Changing a nanobody one residue at a time against an L,D-transpeptidase domain

A tryptophan on a β-strand, next to a glycine-rich loop, was the landmark of this site on the target, an L,D-TPase catalytic domain-containing protein. The binder was a nanobody, and each candidate made one change to the running best. All structures and binding outcomes here came from computation, with no experimental measurement behind them.

Target sequence: MPQRRIVIHPSRRLLELYEGNQRIRHYPIAVGKSLTPTPPGSYSIATKTMYPGGVFGSRWMGLSIPHYGIHGTNNPSSIGQAVSKGCIRMHNHHVEELFLLVEIGISVTIL

Starting nanobody: EVQLVESGGGVVQPGGSLRLSCVASRILSSGYIMAWYRQTPGNQRDWLATIMAGDATDYADSVKGRFTVSRDNAKNTVYLQMNSLRPEDTALYYCRDIQGGYWGQGTLVTVSS

Here is the predicted structure of the unmutated complex.
């Protein structure tokens, strides 16, 4: 099985998807504000939920740290900004693609 | 696994109020993300309201100002207070654990004179 992993660069507002050593996707993201940063660390995808609605947009992927996730948005103008309370926001069509490409248990590194 | 049971539905006149409850089978932490939805026959479930960590809330425009989501973690319960009810609020109402993806069974609200 190809080994996939997510690397998140909050300062660059960038999420990367790797398969082995190859970056196979990259996406712009919104991240946490300076007072409520997205916590750096090594995590995994713990849960996957379709169509959560509201501020979470079309997909929710929960991290192994409670209360944090990678999700869509109902405010696409926020993508590229440090505006959340710590979650990673993506354009809905980007998170829908990522949702199909990753499984529960894959590595998520937040730098 | 979390099992969710909605209650408090019923028949009410236009302009009336109802309070729905959603009781979880396991202790809900203050960080659980819980949401309410409703469904009319032949339609998809519509998102209404979410309660998040720190009791932050988010509402659909159609219910903002009329519905209030809250919770009591000591009782493992999430509430939906529905005021100024209209006939178009008639639907089956569901709660959902967003993080786990679990749904309740639904409680019926009918708004009619």
């Amino acid at each position: 099985m190809p080994q996939r992993r997510i690397v998140i660069h909050p300062s660059r507002r960038l999420l990367e998807l790797y398969e082995g050593n190859q970056r196979i996707r990259h996406y712009p993201i919104a991240v946490g504000k300076s007072l409520t940063p997205t916590p750096p660390g090594s995590y995994s995808i713990a849960t996957k939920t379709m169509y959560p609605g509201g501020v979470f947009g079309s997909r929710w992927m929960g991290l192994s740290i409670p209360h944090y996730g990678i999700h869509g948005t109902n405010n696409p103008s926020s993508i590229g900004q440090a505006v959340s309370k710590g979650c990673i926001r993506m354009h809905n069509h980007h998170v829908e693609e990522l949702f199909l490409l990753v499984e529960i248990g894959i590595s998520v590194t937040i730098l | 696994e979390v099992q969710l049971v909605e209650s408090g539905g019923g028949v009410v006149q236009p302009g009336g109020s109802l309070r729905l409850s959603c009781v979880a089978s396991r202790i809900l932490s203050s960080g659980y993300i819980m949401a309410w939805y409703r469904q009319t026959p032949g339609n998809q479930r519509d998102w209404l309201a979410t309660i998040m960590a720190g009791d932050a809330t988010d509402y659909a425009d159609s219910v903002k100002g009329r519905f209030t989501v809250s919770r009591d973690n000591a009782k493992n319960t999430v509430y939906l207070q529905m005021n100024s009810l209209r006939p178009e609020d008639t639907a089956l109402y569901y709660c959902r654990d967003i993080q786990g993806g679990y749904w309740g069974q639904g409680t019926l609200v009918t708004v009619s004179s």

Numbering runs sequentially along each chain, without an antibody scheme. That tryptophan was target W60. In the starting model, the nanobody's CDR3 lay against it and along target T47 to P52. Framework residues and CDR2 met the target loop from P52 to F56, while CDR1 reached toward target F56, W60 and H67.

1. The first candidate was R96->M in CDR3, where the arginine had hydrogen-bonded to the backbone of target M50 and Y51. The change was predicted to weaken binding. Methionine only rested against target T49, and binder I98 lost its backbone bond to that residue. Methionine is long but cannot donate hydrogen bonds, which probably left this edge of the site poorly anchored.

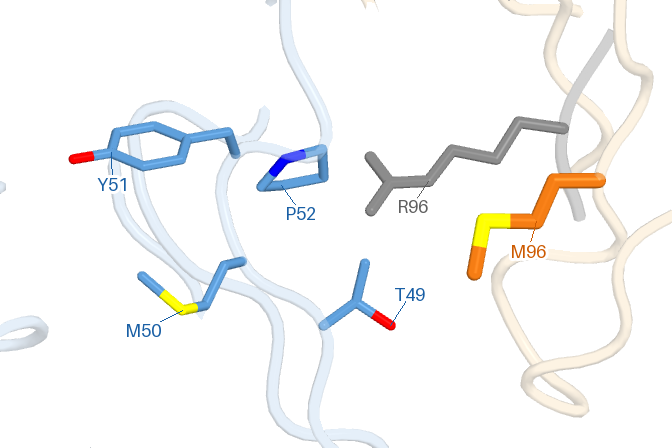
R96->M near target T49, M50, Y51 and P52, with the old side chain in gray, the new one in orange and target residues in blue. Here and below, any dashes link polar atoms that lie close in one sampled model; the description keeps to bonds found in a majority of the models.

2. G101->Y replaced a CDR3 glycine that only grazed target T49. This variant was predicted to bind much worse. The tyrosine merely brushed target K48, while binder R96 lost its hydrogen bonds and binder I33 came off target W60. The ring seemed to disturb CDR3 while offering little in return.

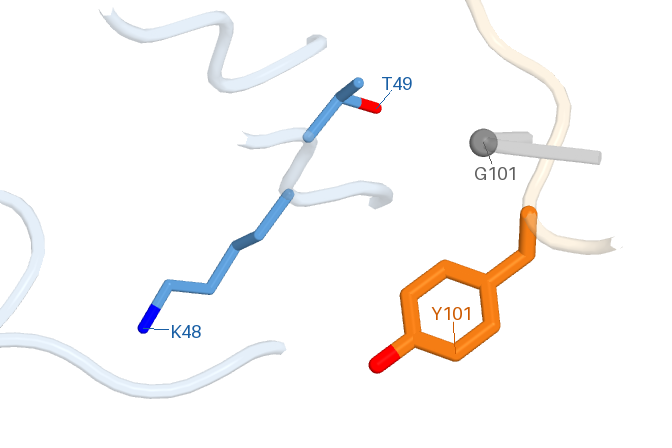
G101->Y beside target K48 and T49.

3. R96->K kept the positive charge of the residue that bonded to the backbone of target M50 and Y51. The computed outlook was strongly negative, and the complex could not be modelled reliably. Charge alone apparently was not enough: lysine is shorter and lacks the flat guanidinium group that lets arginine bridge neighboring carbonyls.

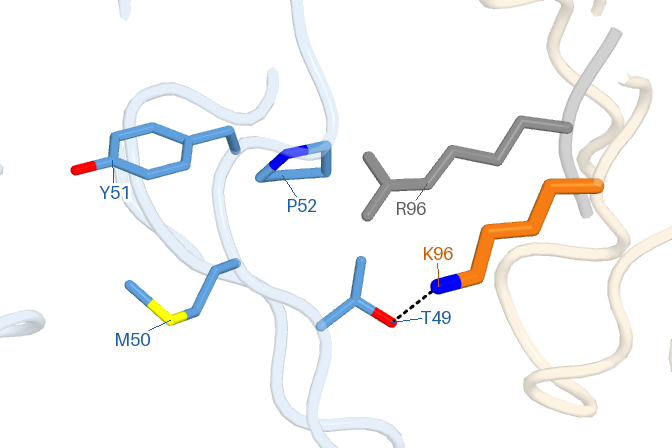
R96->K near target M50 and Y51.

4. M52->W enlarged a CDR2 residue that lay against target F56. It was predicted to weaken binding considerably. Tryptophan still touched F56 and also reached target C87, but binder D58 lost its hydrogen bond to the backbone of target V55. The rigid indole probably forced its neighbors into a poorer fit.

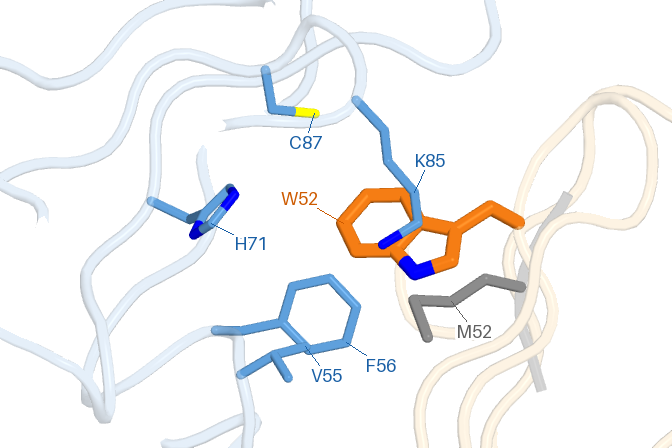
M52->W among target V55, F56 and C87.

5. G101->D went back to the glycine at the edge of target T49. In simulations, this variant was predicted to bind more favorably, and it became the running best. Aspartate settled against T49 with the other contacts intact, suggesting room for a short side chain where tyrosine had been too bulky. Target K48 was nearby, but no salt bridge appeared.

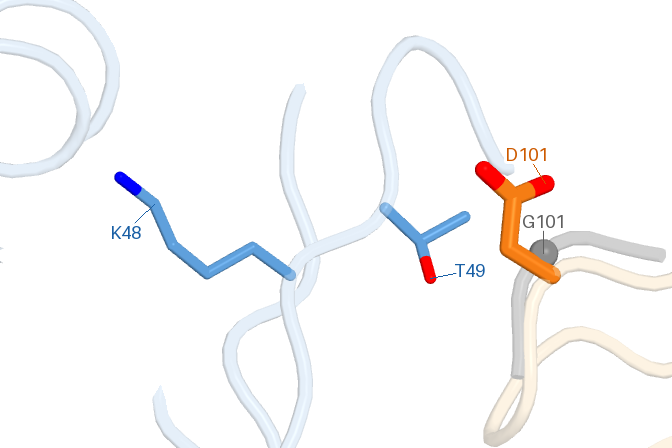
G101->D beside target K48 and T49.

6. M52->I altered the methionine, which in the running best touched target V55 as well as F56. The change lowered predicted binding. Isoleucine kept F56 but lost V55, and the backbone bond from binder G31 to target H67 disappeared. A shorter, β-branched chain likely could not follow the loop as methionine did.

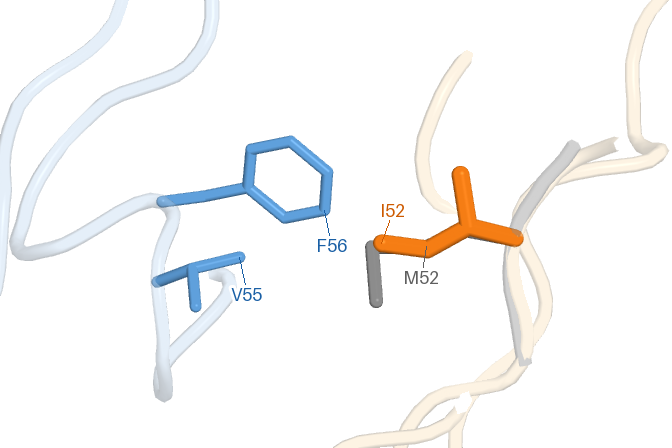
M52->I next to target V55 and F56.

7. R96->N put a small amide in place of the arginine that held the backbone of target M50 and Y51. The variant was expected to bind far worse, and no dependable binding arrangement emerged. Asparagine can donate hydrogen bonds, but presumably could not reach that far.

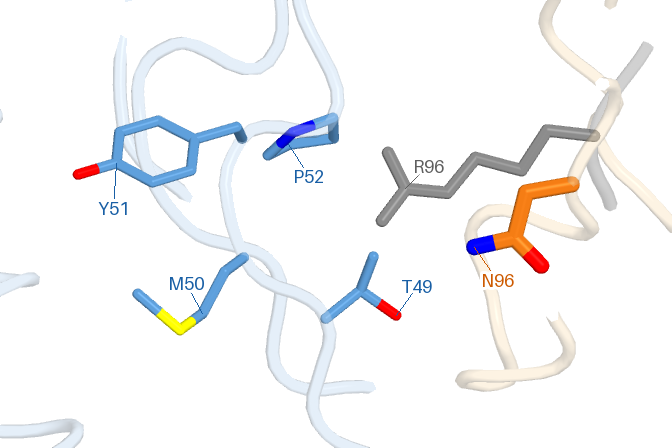
R96->N near target M50 and Y51.

8. M52->Y offered an aromatic ring where methionine met target V55 and F56. Its predicted outlook was very poor. Tyrosine kept those contacts and even added a hydrogen bond to the V55 backbone, so the contacts did not explain the result. With tryptophan and isoleucine also behind, the position seemed to suit a flexible, unbranched chain.

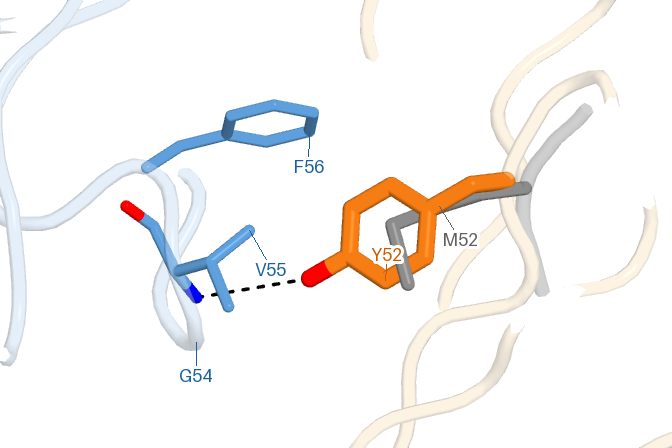
M52->Y beside target G54, V55 and F56.

9. D58->E lengthened the CDR2 acid that hydrogen-bonded to the backbone of target V55. The calculations predicted weaker binding. Glutamate kept that bond, leaned on target G54 and V55, and bonded to target N74. These gains left the result unexplained, although a longer, more mobile side chain can cost more to hold still.

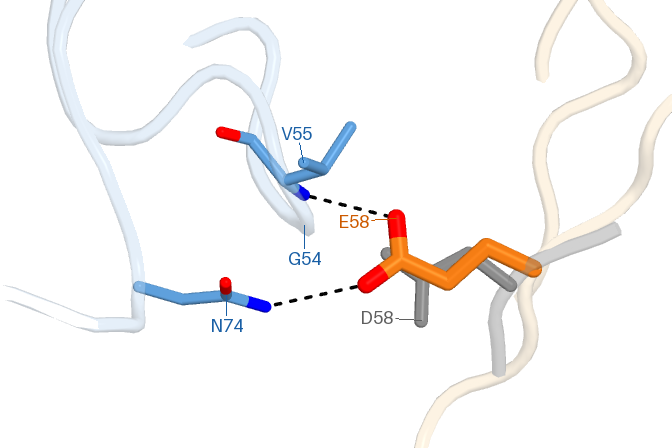
D58->E with target G54, V55 and N74.

10. A56->R changed a CDR2 alanine in glancing contact with target K85. The variant was predicted to bind about as favorably as the running best, and it was not kept. Arginine lay against K85, bringing positive charges close together. The added contact and the repulsion may have cancelled, or this peripheral position may have mattered little.

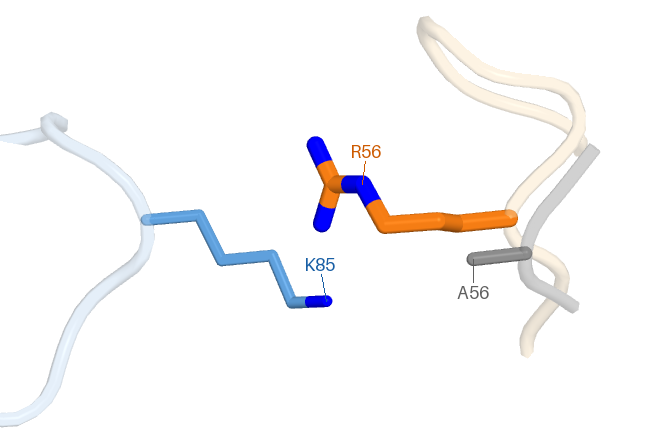
A56->R next to target K85.

11. T50->K replaced a CDR2 threonine that only skimmed target F56. The change sharply reduced predicted binding and left the nanobody without a trustworthy placement. A plausible reason was that a long, charged chain had no room or partner against the largely nonpolar target loop.

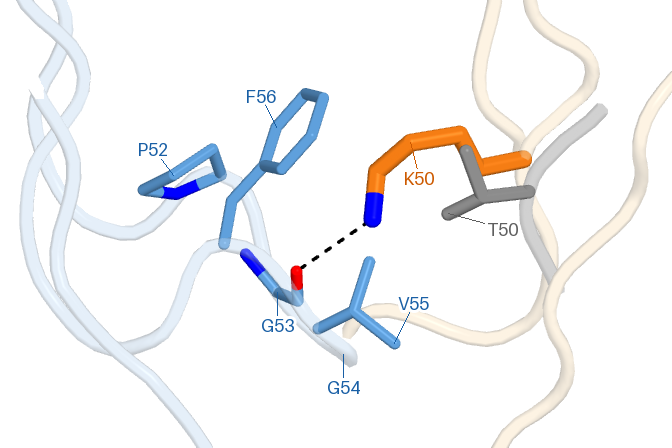
T50->K facing the target loop from P52 to F56.

12. Q99->N shortened a CDR3 residue that made a backbone hydrogen bond to target T47 and rested on target W60. The variant was predicted to bind better and became the running best. Asparagine kept the backbone bond and added side-chain hydrogen bonds to T47 and W60. The shorter amide apparently lined up well enough to outweigh losing the bond from binder G31 to target H67.

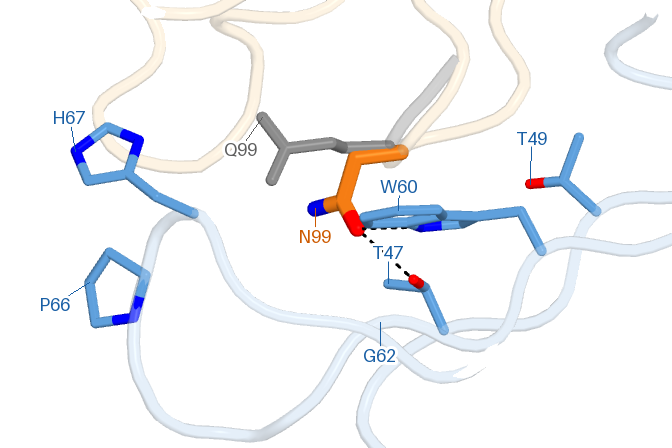
Q99->N with target T47, T49 and W60.

13. Y32->F removed the hydroxyl from a CDR1 ring that sat against target H67. The computed outlook was neutral, and tyrosine stayed. Phenylalanine made the same contact, suggesting that the ring was the useful part.

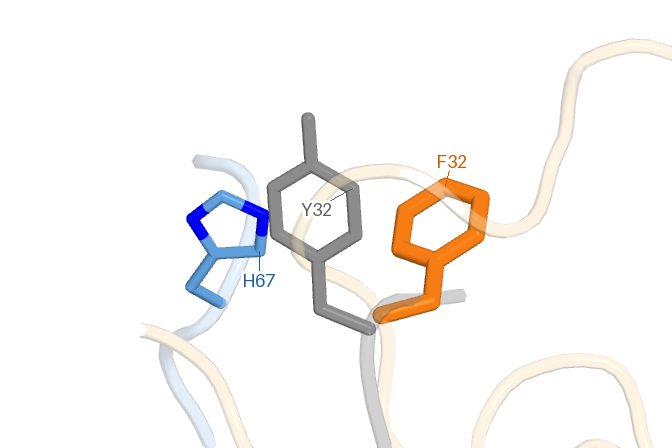
Y32->F beside target H67.

14. G31->L changed a CDR1 glycine that by then had no lasting contact with the target. It was predicted to strengthen binding and joined D101 and N99 in the running best. Leucine made no lasting contact either, but neighboring binder Y32 now reached target W60. The benefit was probably indirect, with a less flexible backbone helping to position that ring.

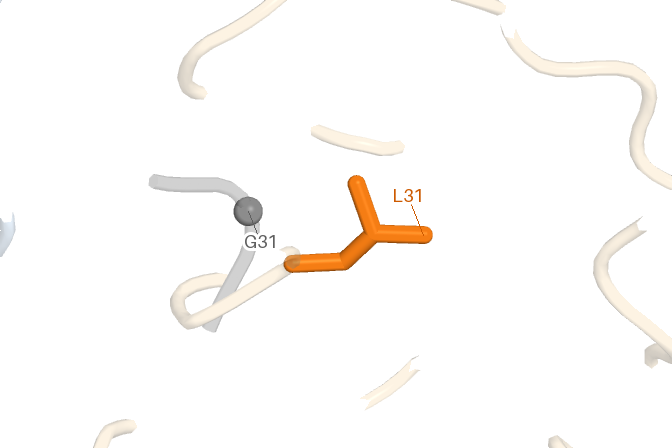
G31->L, with no target residue close enough to be drawn.

15. Y32->F was tried again, now that the tyrosine touched target W60, P66 and H67 and hydrogen-bonded to the H67 backbone. In simulations, the variant was predicted to bind about as well as the running best, and it was not adopted. Phenylalanine held W60 and H67 but gave up P66 and the hydrogen bond, while binder M52 slipped off target V55. Again the hydroxyl seemed dispensable, perhaps because bonding to water serves it nearly as well.

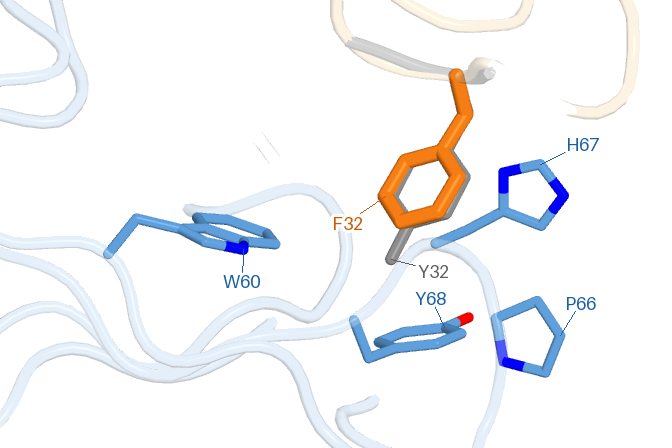
Y32->F among target W60, P66, H67 and Y68.

16. R96->A cut back the side chain that bonded to the backbone of target M50 and Y51. The change greatly weakened predicted binding. Alanine had no stable contact, and binder Y32 and I33 lost their hold on target W60. The arginine therefore seemed to set the position of the nanobody well beyond its own bonds.

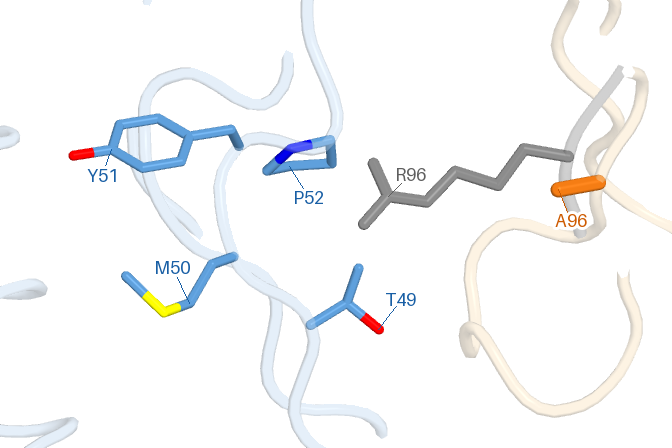
R96->A near target M50 and Y51.

17. I98->F enlarged a CDR3 residue that nestled against target P52 and W60 and made a backbone bond to target T49. This variant was predicted to bind much worse. Phenylalanine kept all of that and also pressed against target T49 and F56, but binder Y32 lost W60, P66 and its bond to H67. The ring likely overfilled the space and displaced CDR1.

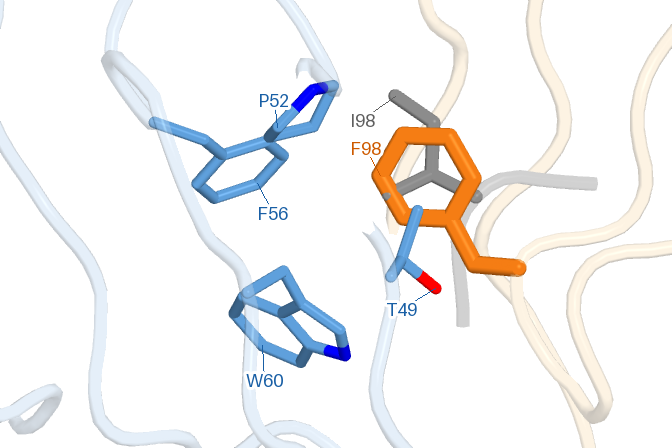
I98->F among target T49, P52, F56 and W60.

18. N99->I put a hydrocarbon in place of the amide that bonded to target T47 and W60. The modelled outlook was strongly negative. Isoleucine touched those residues and kept the backbone bond to T47, but the side-chain bonds vanished, and binder Y32 left target W60 and P66. This side of the tryptophan appeared to prefer a polar partner.

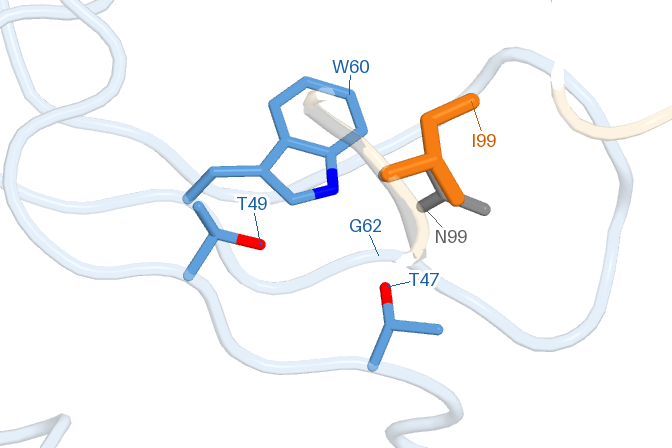
N99->I with target T47 and W60.

19. R96->T placed a short hydroxyl side chain where arginine bonded to the backbone of target M50 and Y51. It was predicted to weaken binding severely. Threonine made no sustained contact, and binder Y32 lost W60, P66 and its bond to H67. Like the other replacements here, it presumably lacked arginine's combination of reach and hydrogen-bond donors.

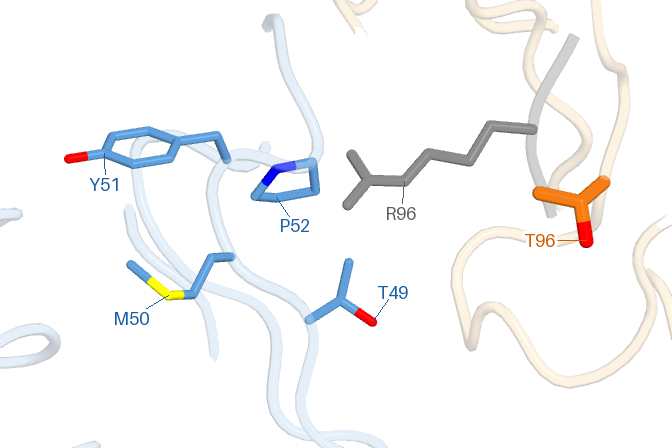
R96->T near target M50 and Y51.

The best design overall was candidate 14, which carried G101->D, Q99->N and G31->L. Its interface was modelled with confidence, and it was predicted to bind far better than the starting nanobody.

Final nanobody: EVQLVESGGGVVQPGGSLRLSCVASRILSSLYIMAWYRQTPGNQRDWLATIMAGDATDYADSVKGRFTVSRDNAKNTVYLQMNSLRPEDTALYYCRDINGDYWGQGTLVTVSS

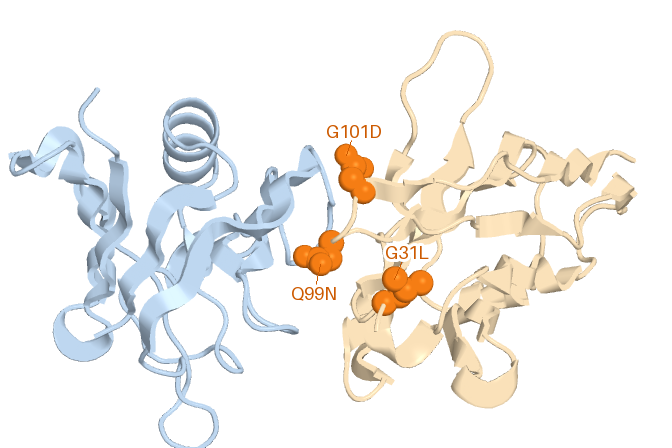
The whole final complex, with the target in pale blue, the binder in pale orange and side chains that differ from the start as orange spheres.

For this target, the predictions favored a polar grip on the stretch from T47 to Y51. That meant arginine at binder 96 for the exposed backbone of target M50 and Y51, a short amide at binder 99 for target T47 and W60, and aspartate at binder 101 against target T49.

Around target W60 and F56, they favored moderately sized hydrophobic side chains, with isoleucine at binder 98 and flexible methionine at binder 52. Tyrosine or phenylalanine served at binder 32 against target W60 and H67, apparently helped by leucine at binder 31. Along the target loop from P52 to V55, aspartate was preferred to glutamate at binder 58. Binder I33, Y37 and W47 also sat in the final interface but were never varied.

The predictions argued against replacing binder R96, even with lysine, and against aromatic rings at binder 52, 98 or 101. They also disfavored isoleucine at binder 52 or 99 and lysine at binder 50. Extra contacts were a poor guide by themselves, since several larger side chains touched more of the target and were still predicted to bind worse.